The surface we are looking at is a mostly helical face of a core-binding (CB) domain-containing protein from Halobacteria, where charged and aromatic side chains lie alongside a loop. It was covered by a 120-residue nanobody. Every structure and outcome here was computed, and none has been tested at the bench.

The target sequence: MNEQKRLNAFESGTTVREAVRKYLDHRKNDCGLKQTTVDLEKRRLAYLVDYCDDQGINTISELASHDPDKYRSWRRTDAASEVDTLAESTVDSHMKTIVRFVKFARGREDE

The starting nanobody: QVQLVESGGGMVQPGGSLRLSCAASGFDLGRRVMSWVRRAPGKGPEWVSTILSLDDTTSYADSVKGRFTISRDNAKNTLYLQMNSLKPEDTALYYCATISLTGGKVHIHWGQGTQVTVSS

The two are predicted to dock like this:
Amino acid sequence: MNEQKRLNAFESGTTVREAVRKYLDHRKNDCGLKQTTVDLEKRRLAYLVDYCDDQGINTISELASHDPDKYRSWRRTDAASEVDTLAESTVDSHMKTIVRFVKFARGREDE
Amino acid sequence: QVQLVESGGGMVQPGGSLRLSCAASGFDLGRRVMSWVRRAPGKGPEWVSTILSLDDTTSYADSVKGRFTISRDNAKNTLYLQMNSLKPEDTALYYCATISLTGGKVHIHWGQGTQVTVSS
């Protein structure tokens, strides 16, 4: 994989789902992460995909211009677990994966 | 209208098996993160299992790993929980769940649940 050429995968029109798939492949194959870590990131990003579907966010360009605090607020009230509001530390951990993914999709993964 | 209807609960002896079903209507179950949650007597909700929207990757609470299997049949728009090697500690009301966001509001969807009772 040529890391300096990631921008081609995330030009205008690349879908969020396509970008997530490429990000996860990158984390496993290029970064050498264990499958358990990749699966954790996949779970976090699956919720982002559901959010994007509900918000009509289809492309990386649309996602990159979206206010991340709106996603954070949604995730904090996560009802998929049917427990109370997620702890701030749990939400912080999820947001780190989201930020890394967005940086990757914009070609700025090292920042 | 989003609707989830759980079924398949019942009484079973320790070591027994049950298969729970969750029939969905009003949305495409195969495109959403779907979870099973249980509520034991006198306790709050406990997450059991999740199947992901991106693919069918599954995850489980430690207390049920190796004994429970989450799956779905997208043609029937139905979620399943195969429960094997049941223990008295598995006694609970079981719900399937998903969430949506409409008009800036989070909506939690689950049904009335199905009771599982494990006793000798």

Numbering runs sequentially along each chain, with no antibody scheme. All substitutions were in the nanobody, each mutant being made from the best design so far, the parent sequence.

## Threonine at 100

We begin in CDR3, with threonine in place of Ser100, which only grazed the target's Asp54. Against the parent sequence, this mutant tied on predicted affinity and was set aside. Threonine brushed the target's Asp54 and Trp74, so its extra methyl group probably found little to hold.

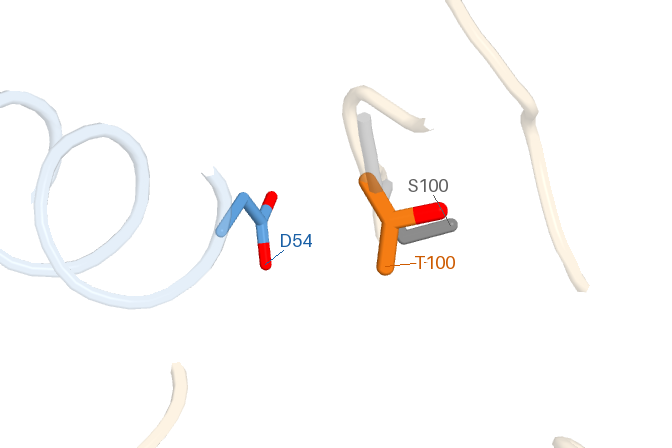
Threonine in place of Ser100 near Asp54, with the old side chain gray, the new one orange and target residues blue. In every panel, a dashed line is a polar contact in that particular model; only those that persist from model to model count as bonds in the text.

## Histidine at 32, tyrosine at 54

Next came histidine in place of Arg32 in CDR1 and tyrosine in place of Leu54 in CDR2. The arginine had rested on the target's Asp50 and formed a salt bridge with its Asp54, while the leucine lay among the target's Val20, Lys42, Leu45, Ala46 and Val49. In the modelled complex, this was an affinity-reducing change, and it was dropped. No reliable pose emerged, so contacts could not explain the loss.

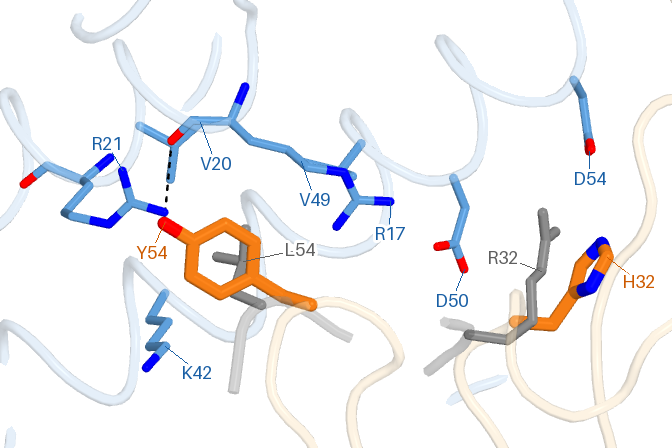
Tyrosine in place of Leu54 and histidine in place of Arg32, with target Val20, Lys42, Asp50 and Asp54.

## Tyrosine at 31, lysine at 53

This mutant had tyrosine in place of Arg31 in CDR1 and lysine in place of Ser53 in CDR2. On the target, the arginine had paired with Asp53 beside the like-charged Arg17, and the serine had hydrogen-bonded to Asp50 and the Ala46 backbone. After these substitutions, predicted affinity was far lower. The binder's placement became uncertain, and either residue could have disrupted those polar contacts.

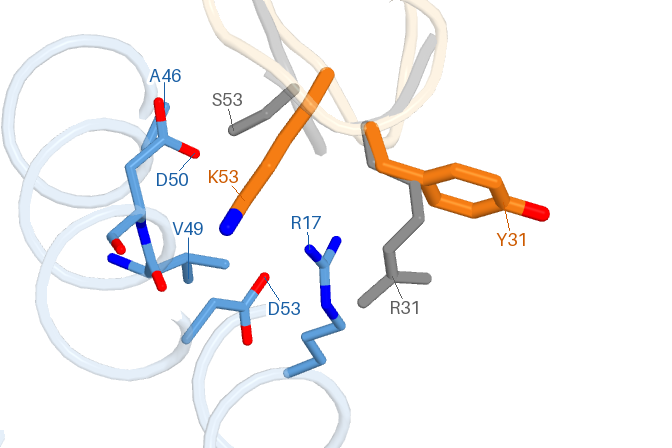
Lysine in place of Ser53 and tyrosine in place of Arg31, laid onto the earlier pose near target Arg17, Ala46, Asp50 and Asp53.

## Tyrosine at 54

Now take tyrosine in place of Leu54 alone, in the largely nonpolar patch around the target's Val20 and Ala46. In its presence, predicted binding appeared diminished. There was no trustworthy structure, but a bulky ring with a polar tip may have suited that patch less well than leucine.

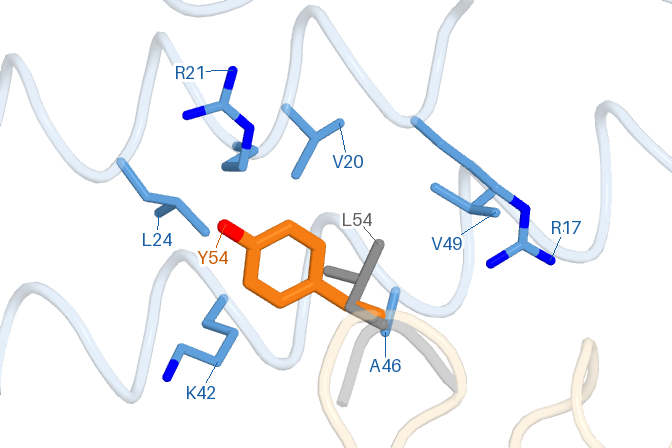
Tyrosine in place of Leu54, with target Val20, Lys42, Ala46 and Val49.

## Methionine at 35

In CDR1, methionine went in place of Ser35, which just reached the target's Ala80. With it in place, computed binding was about the same as for the parent sequence, which stayed. Methionine only skimmed the target's Tyr47, apparently adding little, and the binder's Trp110 lost contact with the target's Glu82.

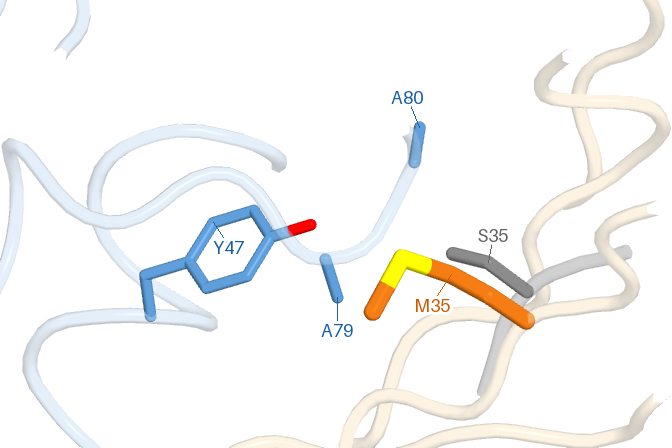
Methionine in place of Ser35, with target Tyr47, Ala79 and Ala80.

## Glycine at 33

Also in CDR1 came glycine in place of Val33. The valine had sat against the target's Ala46, Tyr47 and Asp50, with a backbone hydrogen bond to that aspartate. This mutant beat the parent sequence on predicted affinity and replaced it.

The backbone bond survived, and the neighbors rearranged. The binder's Leu52 traded the target's Lys42 and Arg43 for Tyr47 and Asp50. The binder's Ser53 gained a hydrogen bond to target Arg17, while binder Arg32 came off target Asp50. Removing a side chain may have let the loops settle more comfortably against the helix.

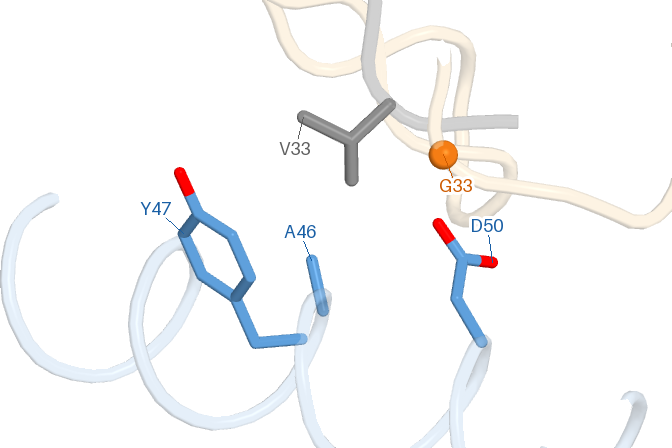
Glycine in place of Val33, with target Ala46, Tyr47 and Asp50.

## Phenylalanine at 101

Back in CDR3, phenylalanine went in place of Leu101, which had leaned on the target's Tyr51 and Gln55, with backbone hydrogen bonds to its Asp54 and Gln55. The change was predicted to be affinity-neutral and was not kept. Those bonds remained while the ring packed against the target's Trp74 instead, seemingly an even exchange.

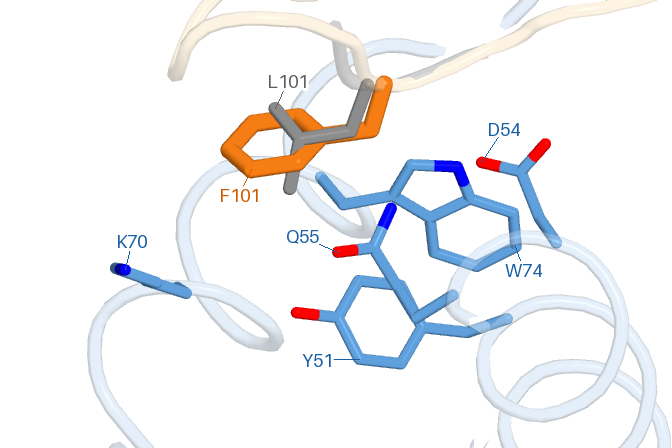
Phenylalanine in place of Leu101, with target Tyr51, Asp54, Gln55 and Trp74.

## Glutamate at 99

Then came glutamate in place of Ile99, a CDR3 residue touching the target's Trp74, Thr77, Asp78 and Ala79. Afterward, computed affinity was much lower. No dependable pose was found, though a negative charge would plausibly be unwelcome near the target's Asp78 and backbone carbonyls.

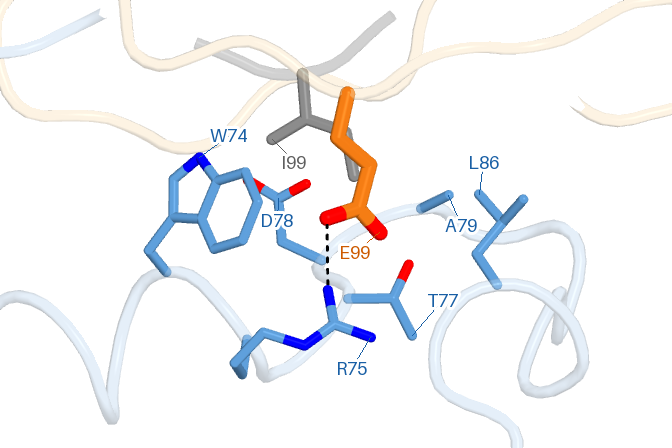
Glutamate in place of Ile99, with target Trp74, Thr77, Asp78 and Ala79.

## Lysine at 54, asparagine at 101

Here we had lysine in place of Leu54, by now resting on the target's Lys42 and Ala46, and asparagine in place of Leu101, which lay against its Tyr51 and Gln55. With both present, modelled binding appeared greatly diminished. The geometry was unresolved. Each substitution made a hydrophobic contact residue polar, and either might have been responsible.

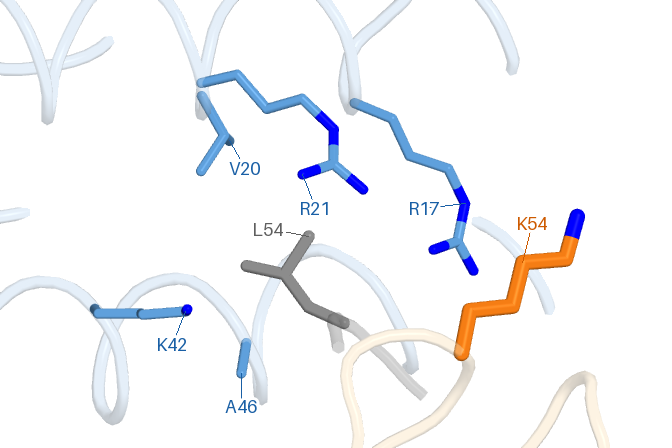
Lysine in place of Leu54, laid onto the earlier pose near target Val20, Lys42 and Ala46.

## Glutamate at 53

The next mutant put glutamate in place of Ser53, then hydrogen-bonded to the target's Arg17 and Asp50. With glutamate there, binding was expected to be far weaker than for the parent sequence. The complex could not be modelled with confidence, but a longer, acidic side chain might have crowded the site and repelled the target's Asp50.

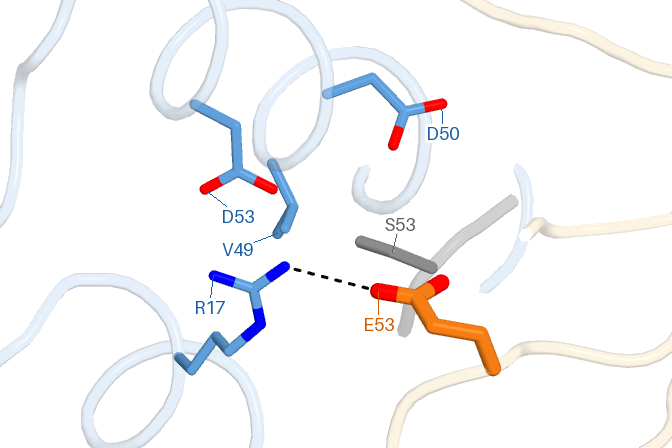
Glutamate in place of Ser53, with target Arg17, Val49, Asp50 and Asp53.

## Valine at 31, phenylalanine at 35

Now consider valine in place of Arg31, the salt-bridge partner of the target's Asp53, with phenylalanine in place of Ser35, which scarcely met its Ala79. Against the parent sequence, the pair lost heavily on predicted affinity.

Phenylalanine did pack against the target's Tyr47 and Ala79, but valine only brushed its Asp50 and Asp53. The missing salt bridge is a plausible cause, although the ring's bulk cannot be excluded.

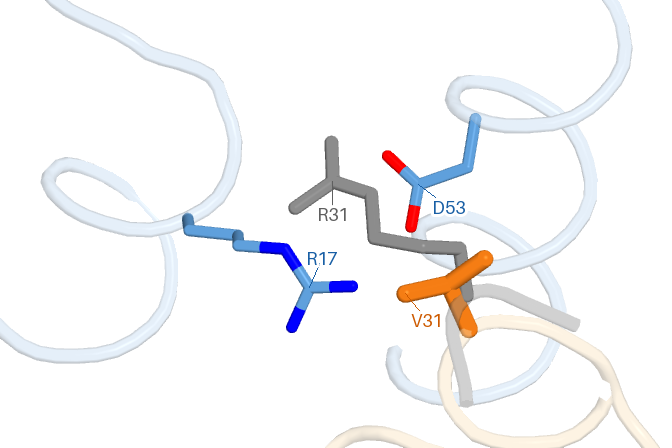
Valine in place of Arg31, with target Arg17 and Asp53.

## Aspartate at 53, valine at 99

This mutant combined aspartate in place of Ser53, which bonded to the target's Arg17 and Asp50, with valine in place of Ile99, which touched its Trp74 and nearby loop. For the modelled complex, this was a strongly affinity-reducing change. No clear pose resulted. An acid beside the target's Asp50 would echo the glutamate result at 53, but valine's share is unknown.

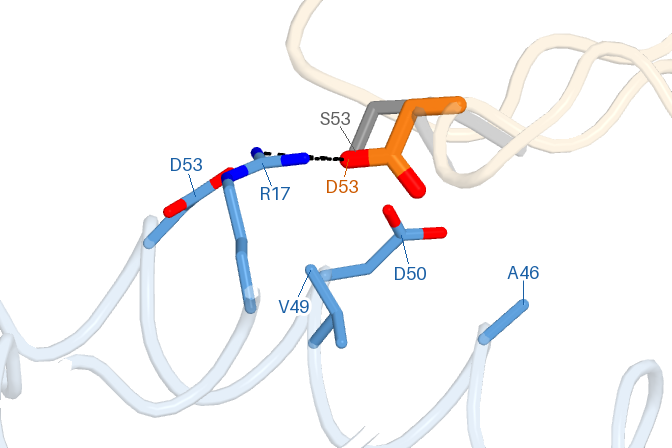
Aspartate in place of Ser53, with target Arg17, Ala46, Asp50 and Asp53.

## Isoleucine at 57, valine at 58

Further along CDR2 came isoleucine in place of Thr57, which touched the target's Arg43, and valine in place of Thr58, which had no consistent partner. After these substitutions, predicted affinity was higher, and both joined Gly33 in the parent sequence.

Isoleucine lay against the target's Lys42 and Arg43, whose long carbon stems can offer hydrophobic surface despite their charged tips. Valine made a backbone hydrogen bond to that same arginine, while the binder's Leu52 left the target's Asp50. Either substitution could have supplied the gain.

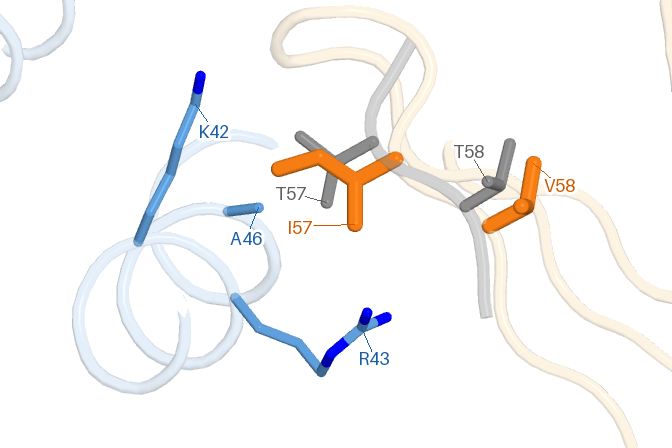
Isoleucine in place of Thr57 and valine in place of Thr58, with target Lys42, Arg43 and Ala46.

## Isoleucine at 52, asparagine at 108

Next were isoleucine in place of Leu52 in CDR2, which covered the target's Ala46 and Tyr47, and asparagine in place of Ile108 in CDR3, which met its Ser81 and Glu82. In their presence, computed binding appeared sharply diminished. Without a credible pose, we cannot separate the altered branching at 52 from the lost hydrophobic surface at 108.

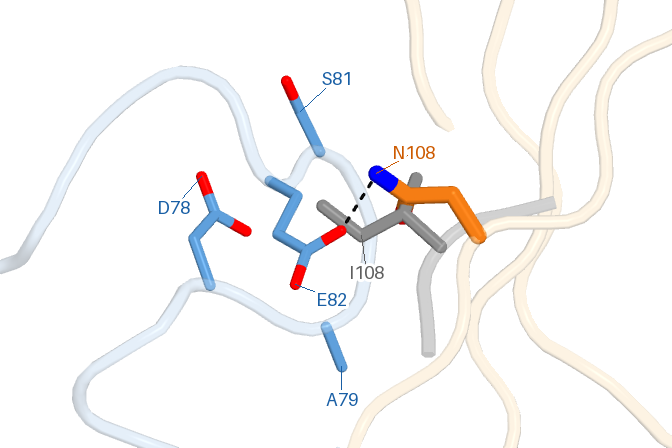
Asparagine in place of Ile108, with target Asp78, Ala79, Ser81 and Glu82.

## Valine at 35

Then valine went in place of Ser35, still at the fringe of the target's Ala79. With valine there, predicted binding roughly matched the parent sequence, so serine stayed. The contact remained marginal, and gains and losses elsewhere in the interface seemingly cancelled.

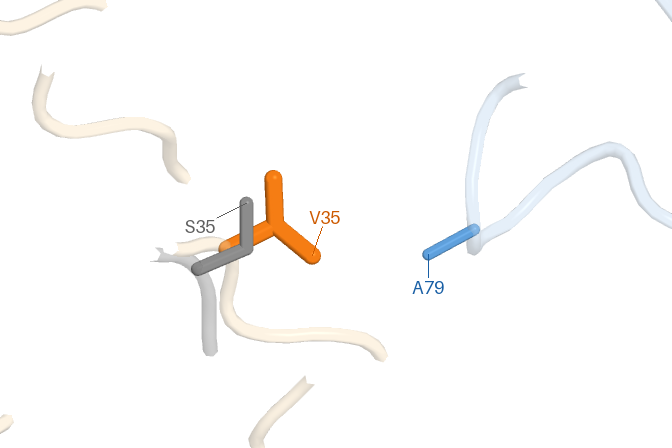
Valine in place of Ser35, with target Ala79.

## Arginine at 99, phenylalanine at 101

This mutant carried arginine in place of Ile99, then against the target's Asp78 and Ala79, and phenylalanine in place of Leu101, against its Tyr51 and Gln55. It drew level with the parent sequence on predicted affinity and was not adopted.

Arginine hydrogen-bonded to the target's backbone at Trp74 and Thr77, but approached its positively charged Arg75, which may have offset the benefit. Phenylalanine contacted the target's Tyr51 and Trp74, and the binder's Ile57 slipped off target Arg43.

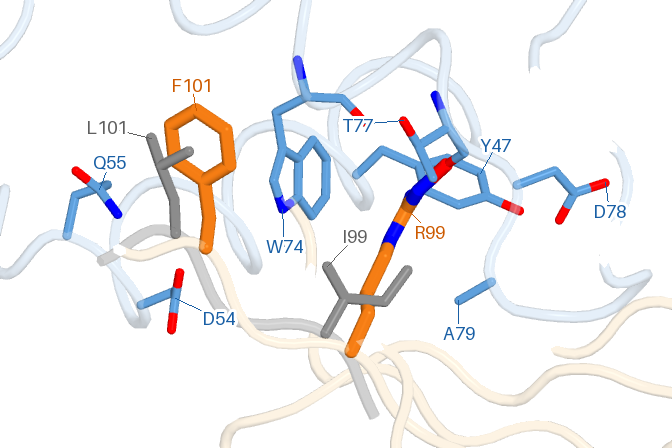
Phenylalanine in place of Leu101 and arginine in place of Ile99, with target Asp54, Gln55, Trp74 and Thr77.

## Glutamine at 54

Glutamine then went in place of Leu54, which still rested on the target's Lys42 and Ala46. In the computed complex, this change reduced affinity by a wide margin. The pose was uncertain, but since glutamine is close to leucine in size, polarity seems the likelier problem.

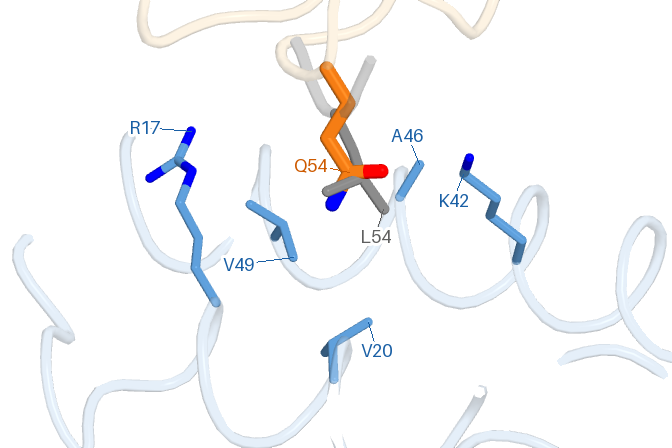
Glutamine in place of Leu54, with target Val20, Lys42, Ala46 and Val49.

## Lysine at 99

Now take lysine in place of Ile99, which lay against the target's Asp78 and Ala79. After this substitution, predicted affinity was higher, and the lysine was kept.

It packed against the target's Trp74 and hydrogen-bonded to the target's backbone at Trp74 and Thr77. Carbonyl oxygens suit a positive donor, which would also fit glutamate's poor showing. Arginine had made similar bonds, but lysine avoided the close approach to the target's Arg75. That may explain the difference, though arginine was never tried alone.

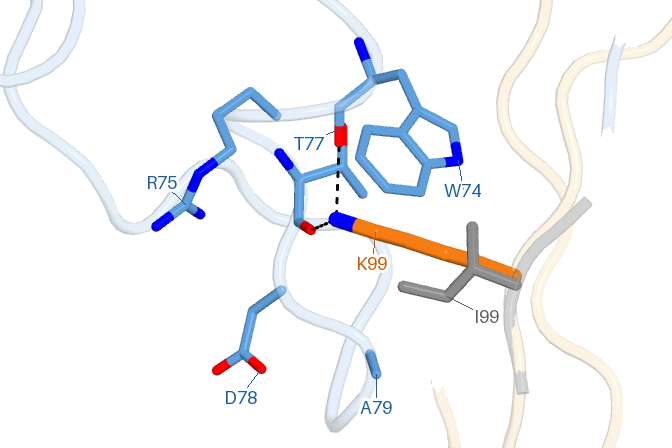
Lysine in place of Ile99, with target Trp74, Arg75, Thr77 and Asp78.

## The final design and what the target favored

That last mutant was the best overall, with predicted binding far stronger than at the start. It carried glycine in place of Val33, isoleucine in place of Thr57, valine in place of Thr58 and lysine in place of Ile99, and its interface was modelled with confidence.

The final sequence: QVQLVESGGGMVQPGGSLRLSCAASGFDLGRRGMSWVRRAPGKGPEWVSTILSLDDIVSYADSVKGRFTISRDNAKNTLYLQMNSLKPEDTALYYCATKSLTGGKVHIHWGQGTQVTVSS

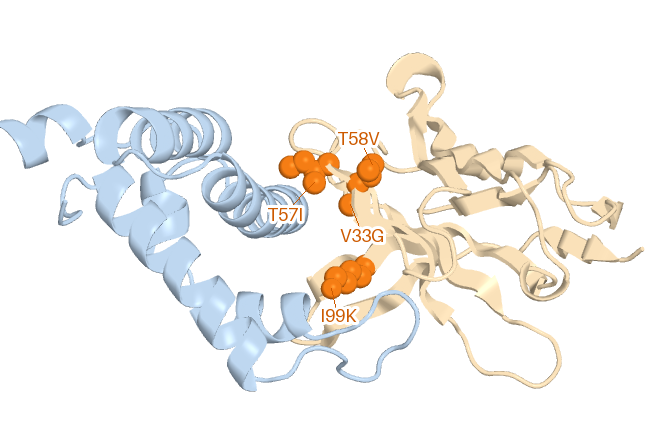
The whole final complex, with the target pale blue, the binder pale orange and side chains that differ from the start as orange spheres.

So what did this target want? Along the target helix running through Lys42 and Asp50, the predictions favored small binder residues at the center: glycine at 33 and a hydrogen-bonding serine at 53. Beside them they favored aliphatic side chains, with leucine at 54 and the pair Ile57 and Val58. The binder's Arg31, paired with target Asp53, and its Leu52 and Ile108 also looked worth keeping, though each was changed only in a double mutant.

Near the target's Trp74, the predictions favored lysine at binder position 99 to reach the backbone carbonyls, with either leucine or phenylalanine at 101. The single substitutions at binder positions 35 and 100 offered no gain. The things to avoid, as far as these predictions went, were an acid at 53 or 99, a long side chain at 53, and a polar residue or tyrosine at 54.